# A Nanobody Against a DUF2147 Domain, One Substitution at a Time

The target is a DUF2147 domain-containing protein from Sphingomonadaceae, and the binder is a nanobody; residues are numbered sequentially along each chain shown.

Target sequence: MAMGRLWAALALLATAANVPVPQPEGRQPQGLWLGPHNNVAVRTGPCGDRLCGWIVWADREAQADARDGGTARLVGTELLEDYRAEGKGQWRGTVFVPDLGRRFSSQISQLSPGQLRVKGCILGGLICKSQLWTRIERLPGQS

Starting nanobody, the first reference: EVQLVESGGGVVQPGGSLRLSCVASRITVSKTMMAWYRQTPGNQRDWLATIFTEGEIKYADSVKGRFTVSRDNAKNTVYLQMNSLRPEDTALYYCRDKWWGYWGQGTLVTVSS

Here is the predicted structure of the unmutated complex.
Amino acid sequence: MAMGRLWAALALLATAANVPVPQPEGRQPQGLWLGPHNNVAVRTGPCGDRLCGWIVWADREAQADARDGGTARLVGTELLEDYRAEGKGQWRGTVFVPDLGRRFSSQISQLSPGQLRVKGCILGGLICKSQLWTRIERLPGQS
Amino acid sequence: EVQLVESGGGVVQPGGSLRLSCVASRITVSKTMMAWYRQTPGNQRDWLATIFTEGEIKYADSVKGRFTVSRDNAKNTVYLQMNSLRPEDTALYYCRDKWWGYWGQGTLVTVSS
């Protein structure tokens, strides 16, 4: 009776499928992210020992809304400010909302390698809303 | 369902005044950020002013000194007082909840002699 089938199956799984790949930046959600309305793209990356994010692309309407809120150049603006780790897959910091010209307390949850939940709150945290941001590999309109 | 209903539009001579109202239902105006916009045909909407939850108000430069926003929490209503009206103030005026994204249907203001 072949106990070698069970042993060989475990060896194949261990050698082929389950070898972890080291994470060079730890567990920060770095990369390029598209907002839920497909009108803004944000690059996330380190800022000292924190996580930050900068707008790298926006459509015409998003740029107009930002100007109304007092942001003359939306691309290059820091949207995600000084997020600190707050447990597994969670970061807390400040989101700047350009069309309001205001900063709000915020939390980022990484739901998967390709999805962030970005939560912003008003009234001292009493009223919150969340948005899903999707990882992208290229900015909108690039081929 | 959330509704924002503007009223108080009409025809007024240059230099005149109007007060617009925005009555909200199913949202609380003091627990969000309310804004006024206007739009002329064929153009993008123009932001005019925002009142924040704590009561701070920001105005567009084009209307500072002429337009005033106020809020009546008991009536769940936001107002736009428009003074020294000019022909270029002729537009469809909207209120908006800037946190949840709801729009009203608009009220027409015509400034003409």
């Amino acid at each position: 009776m072949a106990m070698g089938r069970l042993w060989a199956a475990l060896a194949l799984l261990a050698t082929a499928a389950n070898v972890p790949v080291p994470q060079p930046e730890g567990r920060q959600p770095q990369g390029l992210w598209l907002g839920p309305h497909n009108n803004v793209a944000v690059r996330t990356g380190p800022c000292g020992d924190r996580l930050c994010g900068w707008i790298v692309w926006a459509d015409r309407e998003a740029q107009a809304d930002a100007r109304d809120g007092g942001t003359a150049r939306l691309v290059g603006t820091e949207l995600l400010e000084d997020y600190r780790a707050e447990g597994k897959g969670q970061w807390r910091g400040t989101v700047f909302v350009p069309d309001l010209g205001r900063r709000f307390s915020s939390q980022i949850s990484q739901l998967s390698p390709g999805q962030l939940r970005v939560k912003g709150c008003i009234l001292g945290g009493l009223i919150c809303k969340s948005q899903l941001w999707t990882r992208i590999e290229r900015l909108p309109g690039q081929s | 369902e959330v509704q924002l209903v503007e009223s108080g539009g009409g025809v007024v001579q240059p230099g005149g005044s109007l007060r617009l109202s925005c009555v909200a239902s199913r949202i609380t105006v003091s627990k969000t950020m309310m804004a006024w916009y206007r739009q002329t045909p064929g153009n993008q909407r123009d932001w005019l002013a925002t009142i924040f939850t704590e009561g701070e108000i920001k105005y567009a430069d084009s209307v500072k000194g002429r337009f005033t926003v106020s809020r009546d929490n008991a009536k769940n209503t936001v107002y736009l007082q428009m003074n020294s009206l000019r022909p270029e103030d002729t537009a469809l005026y909207y209120c908006r909840d800037k946190w949840w994204g709801y729009w009203g249907q608009g009220t027409l203001v015509t400034v003409s002699s």

Every structure, contact and ranking here is a computed prediction of interface quality, and no experiment stands behind any of them.

## 1. T32K in CDR1

What happens when the binder's T32, a small polar residue in CDR1, becomes a long, positively charged lysine?

Result: the T32K mutant is predicted to weaken binding by a large margin, so the starting design remains the reference. T32 makes only marginal contact with the target's I122. With K32 the model settles on no reliable placement, so there are no new contacts to compare. A likely reason is that a charged side chain is a poor match for a greasy isoleucine.

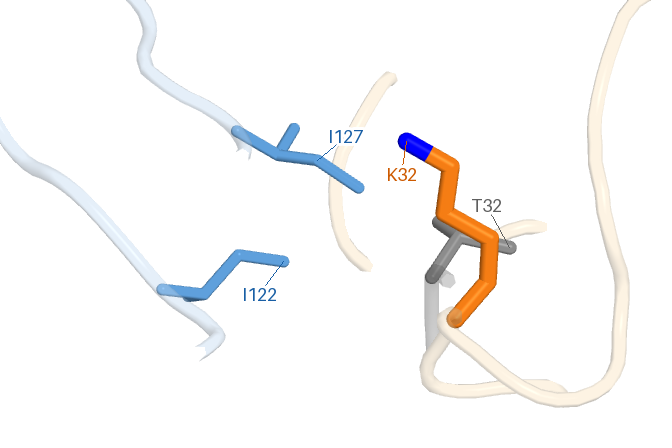
Close-up of T32K, with the old side chain in gray, the new one in orange and the target's I122 and I127 in blue. Each close-up shows one of several predicted models, with close polar atoms joined by dashes; the text goes by what most predictions agree on, which may be fewer bonds.

## 2. W99Y in CDR3

Can tyrosine, a smaller aromatic residue with a hydroxyl group, stand in for the binder's W99 in CDR3?

Result: W99Y is inferior by the score, and the reference does not change. W99 packs against the target's F104, G120, C121, I122, C128 and K129, and its backbone hydrogen-bonds to K129. Y99 keeps that backbone bond and adds side-chain hydrogen bonds to the backbone of G120 and K129, but its packing shrinks to I122 and K129. The new polar contacts probably do not repay the lost hydrophobic coverage.

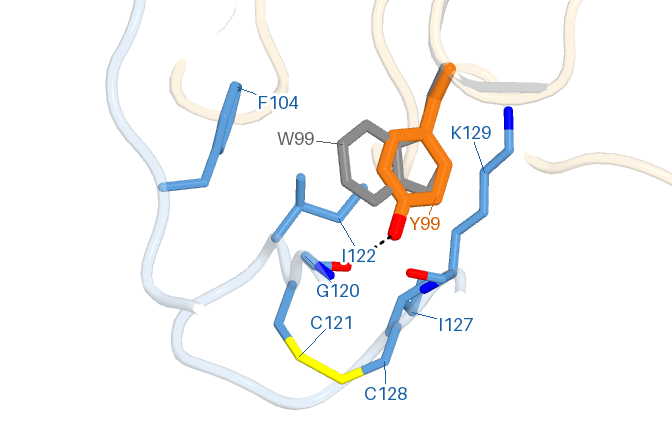
Close-up of W99Y beside the target's F104, G120, C121, I122, I127, C128 and K129.

## 3. F52I in CDR2

Is any hydrophobic side chain enough at position 52 of the binder, in CDR2, or does the aromatic ring matter? This mutant replaces F52 with isoleucine.

Result: binding is predicted to weaken greatly with F52I, and the starting design stays in place. F52 packs on the target's L100 and R102. The isoleucine version has no dependable modelled pose, so its contacts cannot be read. Since I52 is still hydrophobic, the loss of the flat aromatic ring is the likelier problem.

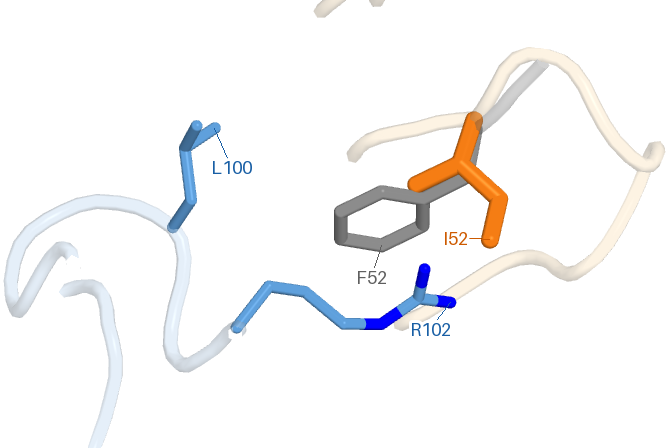
Close-up of F52I, laid onto the earlier design's pose, with the target's L100 and R102.

## 4. M33F in CDR1

The binder's M33 sits in CDR1. How does the design respond when this flexible hydrophobic side chain is exchanged for the aromatic ring of phenylalanine?

Result: M33F is predicted to strengthen binding, and it becomes the new reference. Both M33 and F33 pack on the same three target residues, L100, F104 and I122, while the nanobody shifts somewhat in its modelled pose. The contact list alone therefore does not account for the gain. One plausible contribution is that an aromatic ring suits this hydrophobic patch, which includes the target's own F104.

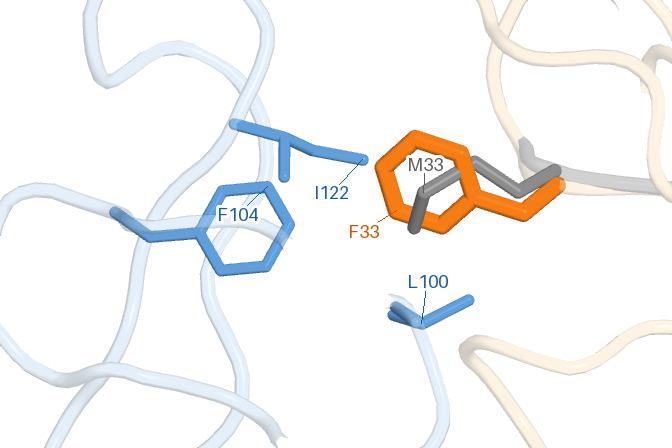
Close-up of M33F against the target's L100, F104 and I122.

## 5. K58E in CDR2

In the reference, the binder's K58 in CDR2 lies close to a target residue of the same charge, R102. Does reversing the binder's charge with K58E help?

Result: K58E is inferior by the score, and the M33F design remains the reference. E58 does form a salt bridge with the target's R102, replacing a like-charge approach. At the same time, the binder's E54 loses its own salt bridge with R102. The substitution seems to exchange one acidic partner for another instead of adding one, which may be why the apparent charge improvement brings no predicted benefit.

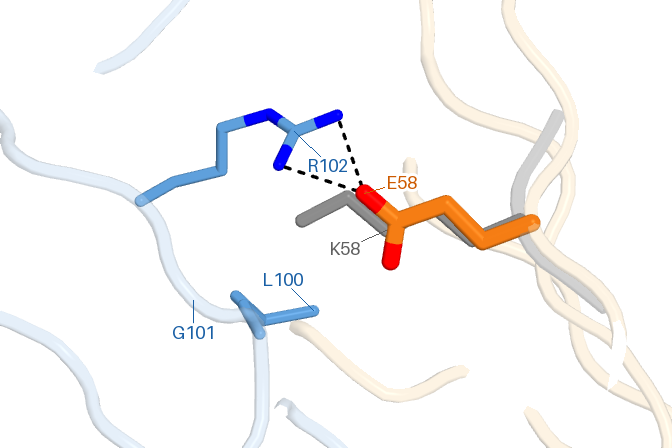
Close-up of K58E near the target's L100, G101 and R102.

## 6. W99F in CDR3

Would phenylalanine, purely hydrophobic and aromatic but smaller than tryptophan, serve at the binder's position 99?

Result: the W99F mutant is predicted to weaken binding, leaving the reference as it was. In the reference, W99 packs on the target's F104, G120, C121, I122 and K129. F99 holds on to I122 and K129 and picks up I127 and C128, but it gives up F104, G120 and C121. The backbone hydrogen bond to K129 survives, and the overall pose moves. The smaller ring probably cannot cover as much of this surface as the indole does.

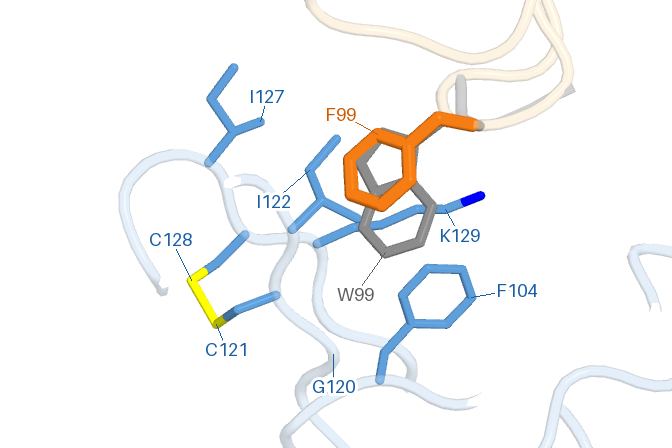
Close-up of W99F among the target's F104, G120, C121, I122, I127, C128 and K129.

## 7. W99Y with F33 in place

The binder now carries F33 in CDR1. In that setting, how does tyrosine fare at position 99?

Result: W99Y is far inferior by the score to the current reference, which stands. The new contacts match those seen when tyrosine was placed in the starting design: side-chain hydrogen bonds to the backbone of the target's G120 and K129, packing on I122 and K129, and the retained backbone bond to K129. Contacts with F104, G120 and C121 through packing are lost. Reduced hydrophobic coverage again fits the direction of the result, though the contacts do not explain why the gap is wider here.

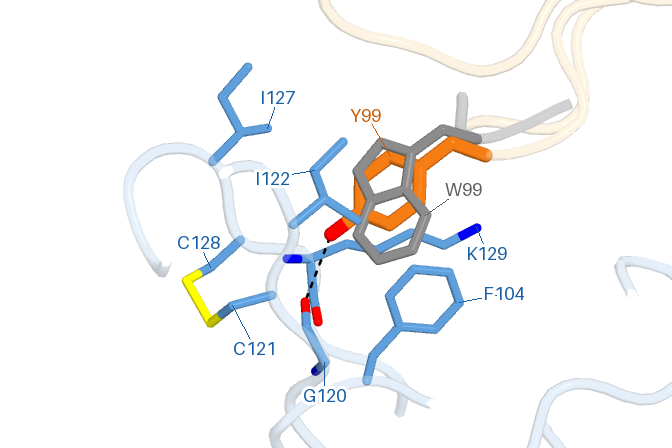
Close-up of W99Y in the F33 design, with the target's F104, G120, C121, I122, I127, C128 and K129.

## 8. W99N in CDR3

What if position 99 of the binder loses its aromatic ring altogether and carries asparagine, which is small and polar?

Result: W99N is predicted to weaken binding severely, so the reference is kept. The broad packing of W99 has no readable replacement, because the model finds no trustworthy pose for the N99 mutant. Asparagine offers neither the size nor the hydrophobic surface of tryptophan, a likely handicap against a patch containing the target's F104 and I122.

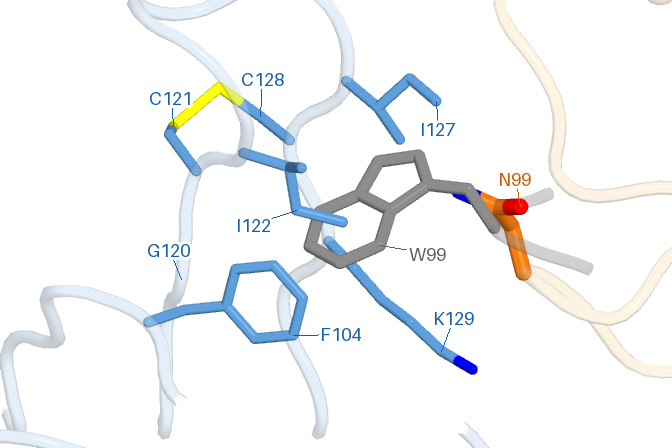
Close-up of W99N by the target's F104, G120, C121, I122, I127, C128 and K129.

## 9. F52Y in CDR2

Tyrosine keeps the ring of the binder's F52 and adds a hydroxyl. Does that addition matter in CDR2?

Result: F52Y is superior by the score, and the design carrying both F33 and Y52 becomes the reference. Y52 still packs on the target's L100 and R102, as F52 did, and its side chain gains a hydrogen bond to the backbone of L100. Elsewhere, the binder's W99 drops its contact with C121. The likeliest reading is that the added hydrogen bond, made without giving up the ring's packing, outweighs that small loss.

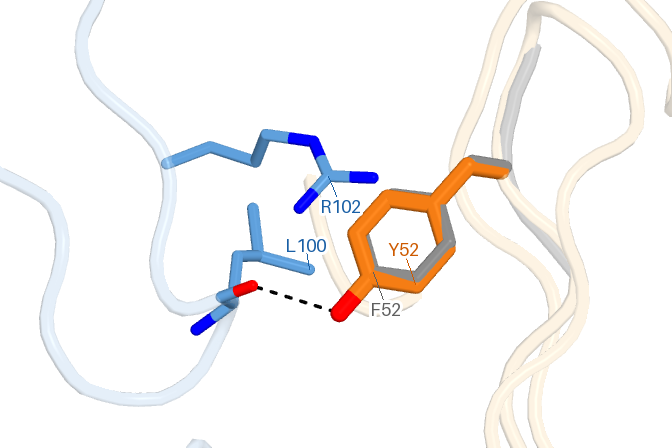
Close-up of F52Y with the target's L100 and R102, the old binder laid onto the new pose.

## 10. F33Q in CDR1

Can a polar side chain of moderate length take over from the binder's F33? Here glutamine occupies this CDR1 position.

Result: a large predicted loss of binding follows from F33Q, and the reference is unchanged. F33 packs on the target's L100, F104 and I122, whereas the Q33 mutant yields no pose that can be relied on. Putting a polar amide where the target presents hydrophobic side chains is a probable cause.

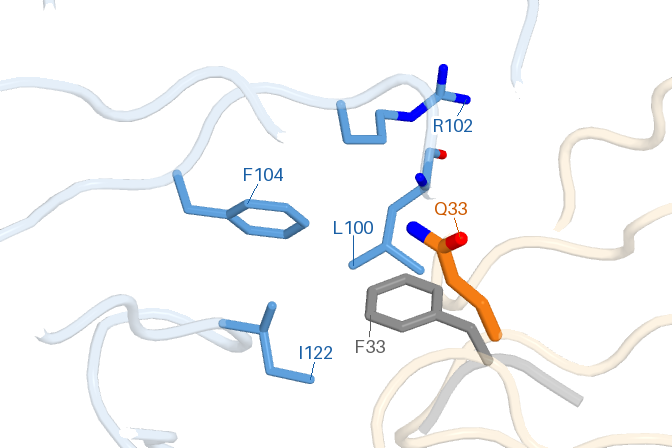
Close-up of F33Q near the target's L100, R102, F104 and I122.

## 11. R96Q at the start of CDR3

The binder's R96 has no steady contact with the target. Is its positive charge dispensable, so that neutral glutamine can replace it?

Result: R96Q is predicted to weaken binding, and the reference keeps its arginine. Q96 makes no steady target contact either. The visible change is at a neighbor: the binder's K98 loses its side-chain hydrogen bond to the backbone of the target's D99. That suggests an indirect effect, but the contacts do not show how R96 would support K98.

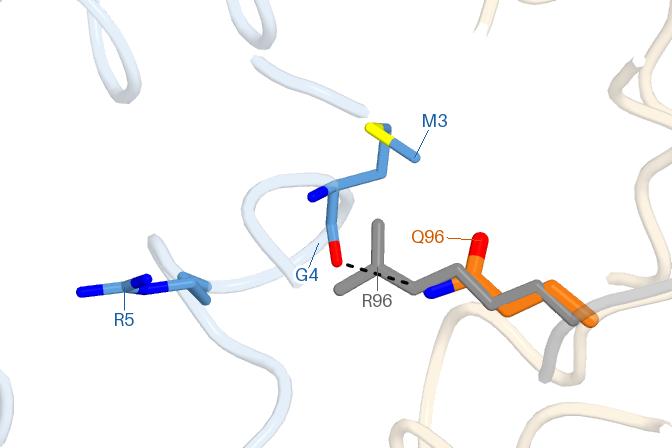
Close-up of R96Q, with the target's M3, G4 and R5.

## 12. G101R in CDR3

The binder's G101 has no side chain to reach the target. What does a long, charged arginine add at this CDR3 position?

Result: G101R scores about level with the reference, so it is not carried forward. G101 makes no steady contact, while R101 packs on the target's H37 and hydrogen-bonds to it. Those extra contacts bring no clear predicted gain. Perhaps they are offset by the cost of fixing a flexible side chain in place, but the contact list cannot settle that.

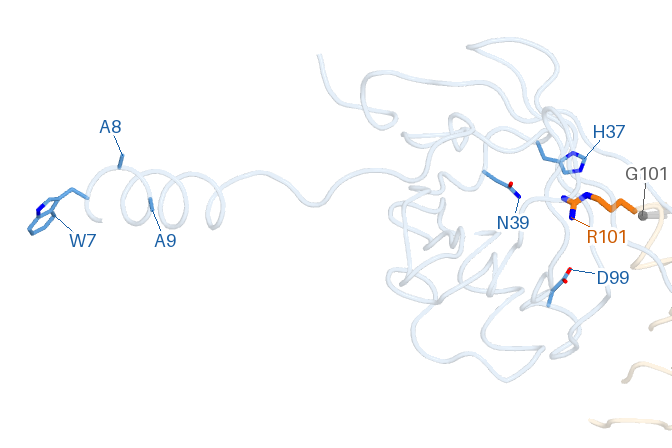
Close-up of G101R around the target's W7, A8, A9, H37, N39 and D99.

## 13. K31Y in CDR1

At position 31 in the binder's CDR1, does an aromatic tyrosine do a different job from the lysine already there?

Result: K31Y is predicted to bind about as well as the reference, and K31 is retained. The lysine packs on the target's L123 and I127; Y31 keeps L123 but loses I127. The ring may make up for the narrower contact, since this position appears tolerant of both side chains.

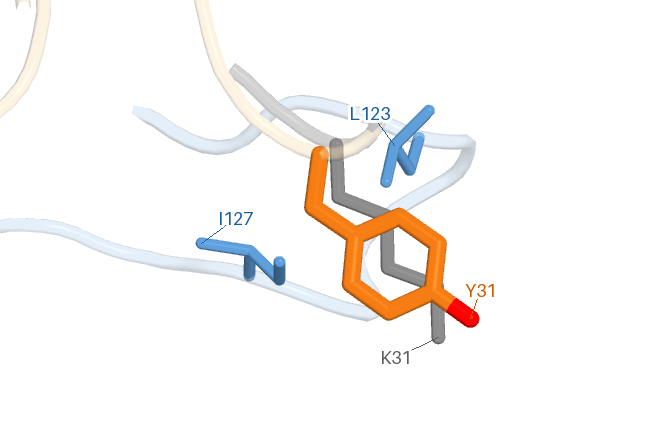
Close-up of K31Y beside the target's L123 and I127.

## 14. W100L in CDR3

Next to W99 in the binder's CDR3 is a second tryptophan, W100. Can leucine, hydrophobic but much smaller, replace it?

Result: W100L is inferior by the score, and the reference holds. W100 packs on the target's I127 and K129, but L100 in the binder has no steady target contact. The binder's W99 gains packing on the target's L100 and C121, evidently without making up the difference. Leucine is probably too small to fill the role of the indole.

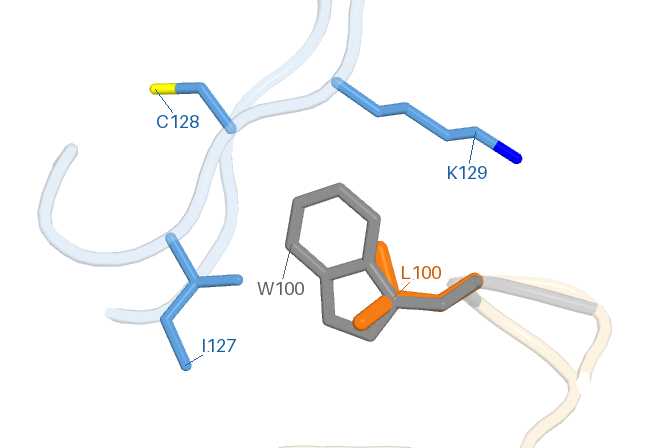
Close-up of W100L near the target's I127, C128 and K129.

## 15. W100V in CDR3

How does valine, shorter still and branched, behave at the binder's position 100?

Result: binding is predicted to weaken with W100V, and W100 remains in the reference. V100 keeps packing on the target's K129 but loses I127, while the binder's W99 gains a contact with C121. As with leucine, the missing bulk and aromatic surface offer a reasonable explanation.

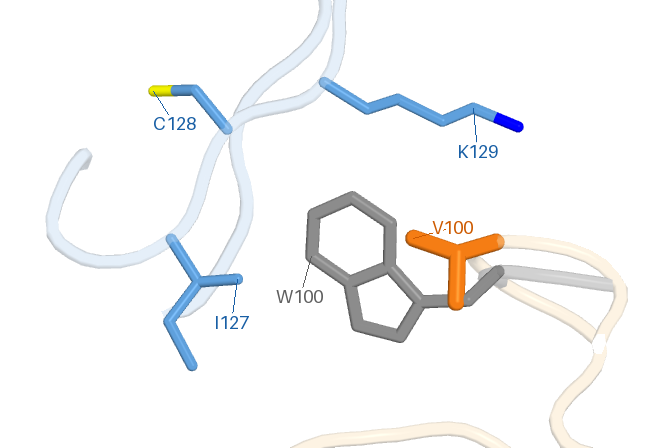
Close-up of W100V with the target's I127, C128 and K129.

## 16. Y52N in CDR2

Asparagine can hydrogen-bond but has no ring. Is that enough at the binder's position 52?

Result: Y52N is far inferior by the score, so Y52 stays. The tyrosine packs on the target's L100 and R102 and hydrogen-bonds to the backbone of L100. N52 loses that bond and makes only a fleeting contact with R102, though the binder's W99 gains packing on L100. Hydrogen-bonding ability without an aromatic surface appears insufficient here.

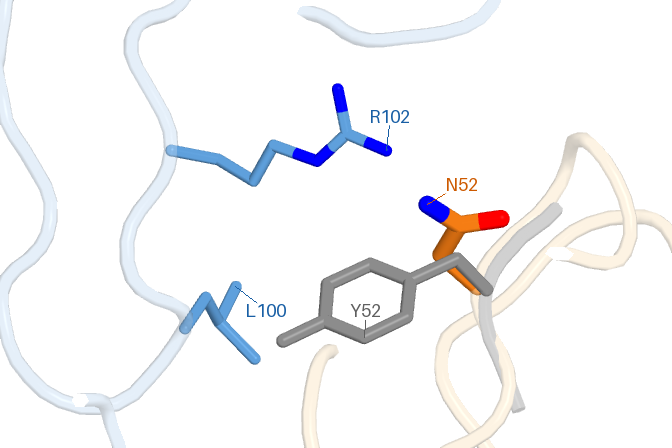
Close-up of Y52N against the target's L100 and R102.

## 17. T53R in CDR2

The binder's T53 is a compact CDR2 residue. What does arginine, larger and positively charged, do in its place?

Result: T53R is predicted to weaken binding, and the reference does not move. Both T53 and R53 pack on the target's L123, and the binder's W99 even gains a contact with C121. Nothing in these contacts explains the decline.

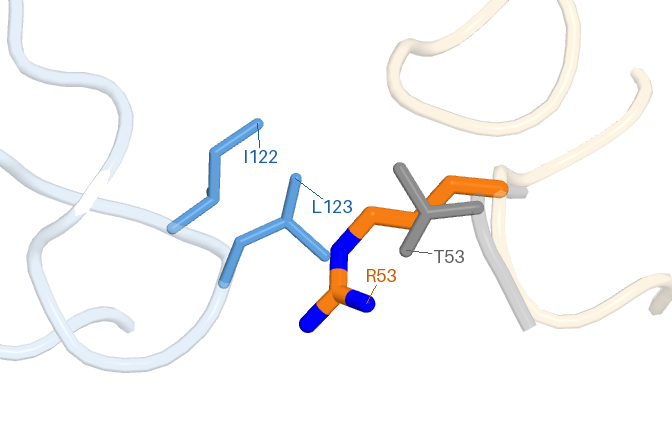
Close-up of T53R by the target's I122 and L123.

## 18. F33M in CDR1

With Y52 now in CDR2, does the binder still benefit from F33, or would the original methionine do as well?

Result: F33M is predicted to weaken binding by a wide margin, and F33 is kept. M33 still packs on the target's L100 and F104 but loses I122, which F33 reaches. Methionine is hydrophobic too, so the aromatic ring is probably what this patch favors.

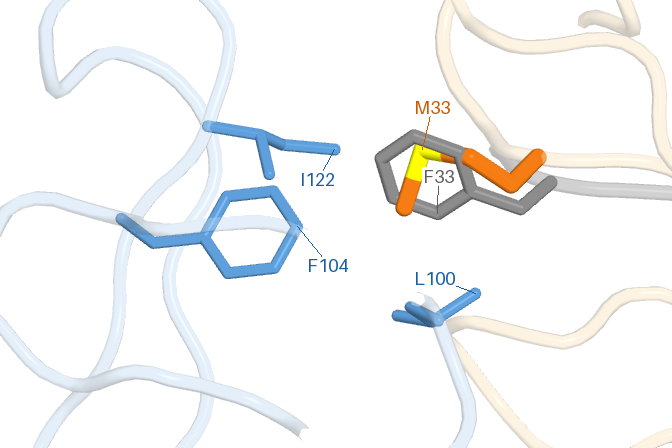
Close-up of F33M with the target's L100, F104 and I122.

## The overall best design

The best design carries two substitutions relative to the start, M33F and F52Y. It is predicted to bind far more strongly than the starting nanobody, with a confidently modelled interface.

Final nanobody: EVQLVESGGGVVQPGGSLRLSCVASRITVSKTFMAWYRQTPGNQRDWLATIYTEGEIKYADSVKGRFTVSRDNAKNTVYLQMNSLRPEDTALYYCRDKWWGYWGQGTLVTVSS

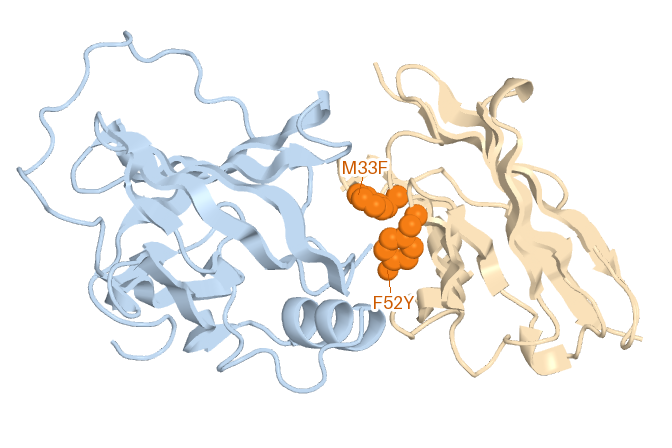
The whole final complex, with the target in pale blue, the binder in pale orange and the side chains that differ from the start as orange spheres.

## What this target wants from a binder

The predictions favor an aromatic core laid over a mostly hydrophobic surface. The binder's W99 is central: tyrosine, phenylalanine and asparagine all score worse there, so a full-sized tryptophan is the side chain to keep. W100 also deserves its place, since neither leucine nor valine replaces it.

In CDR1, position 33 favors phenylalanine against the target's L100, F104 and I122. Methionine is weaker, and polar glutamine is much worse. In CDR2, position 52 wants a ring that can also hydrogen-bond: tyrosine beats phenylalanine, while isoleucine and asparagine both fall far behind.

Around the target's R102, the binder's E54 and E56 supply salt bridges in the final model, although neither was substituted directly. Adding another acid at position 58 is not favored, perhaps because it displaces E54's interaction. The predictions also favor keeping R96, whose role seems indirect, and avoiding lysine at position 32 and arginine at position 53, the latter for reasons the contacts leave open.

Positions 31 and 101 look more forgiving: K31Y and G101R each score about the same as the reference. More broadly, a new contact is not automatically a predicted gain. The favored changes preserve the aromatic packing and, at position 52, add a hydrogen bond to it.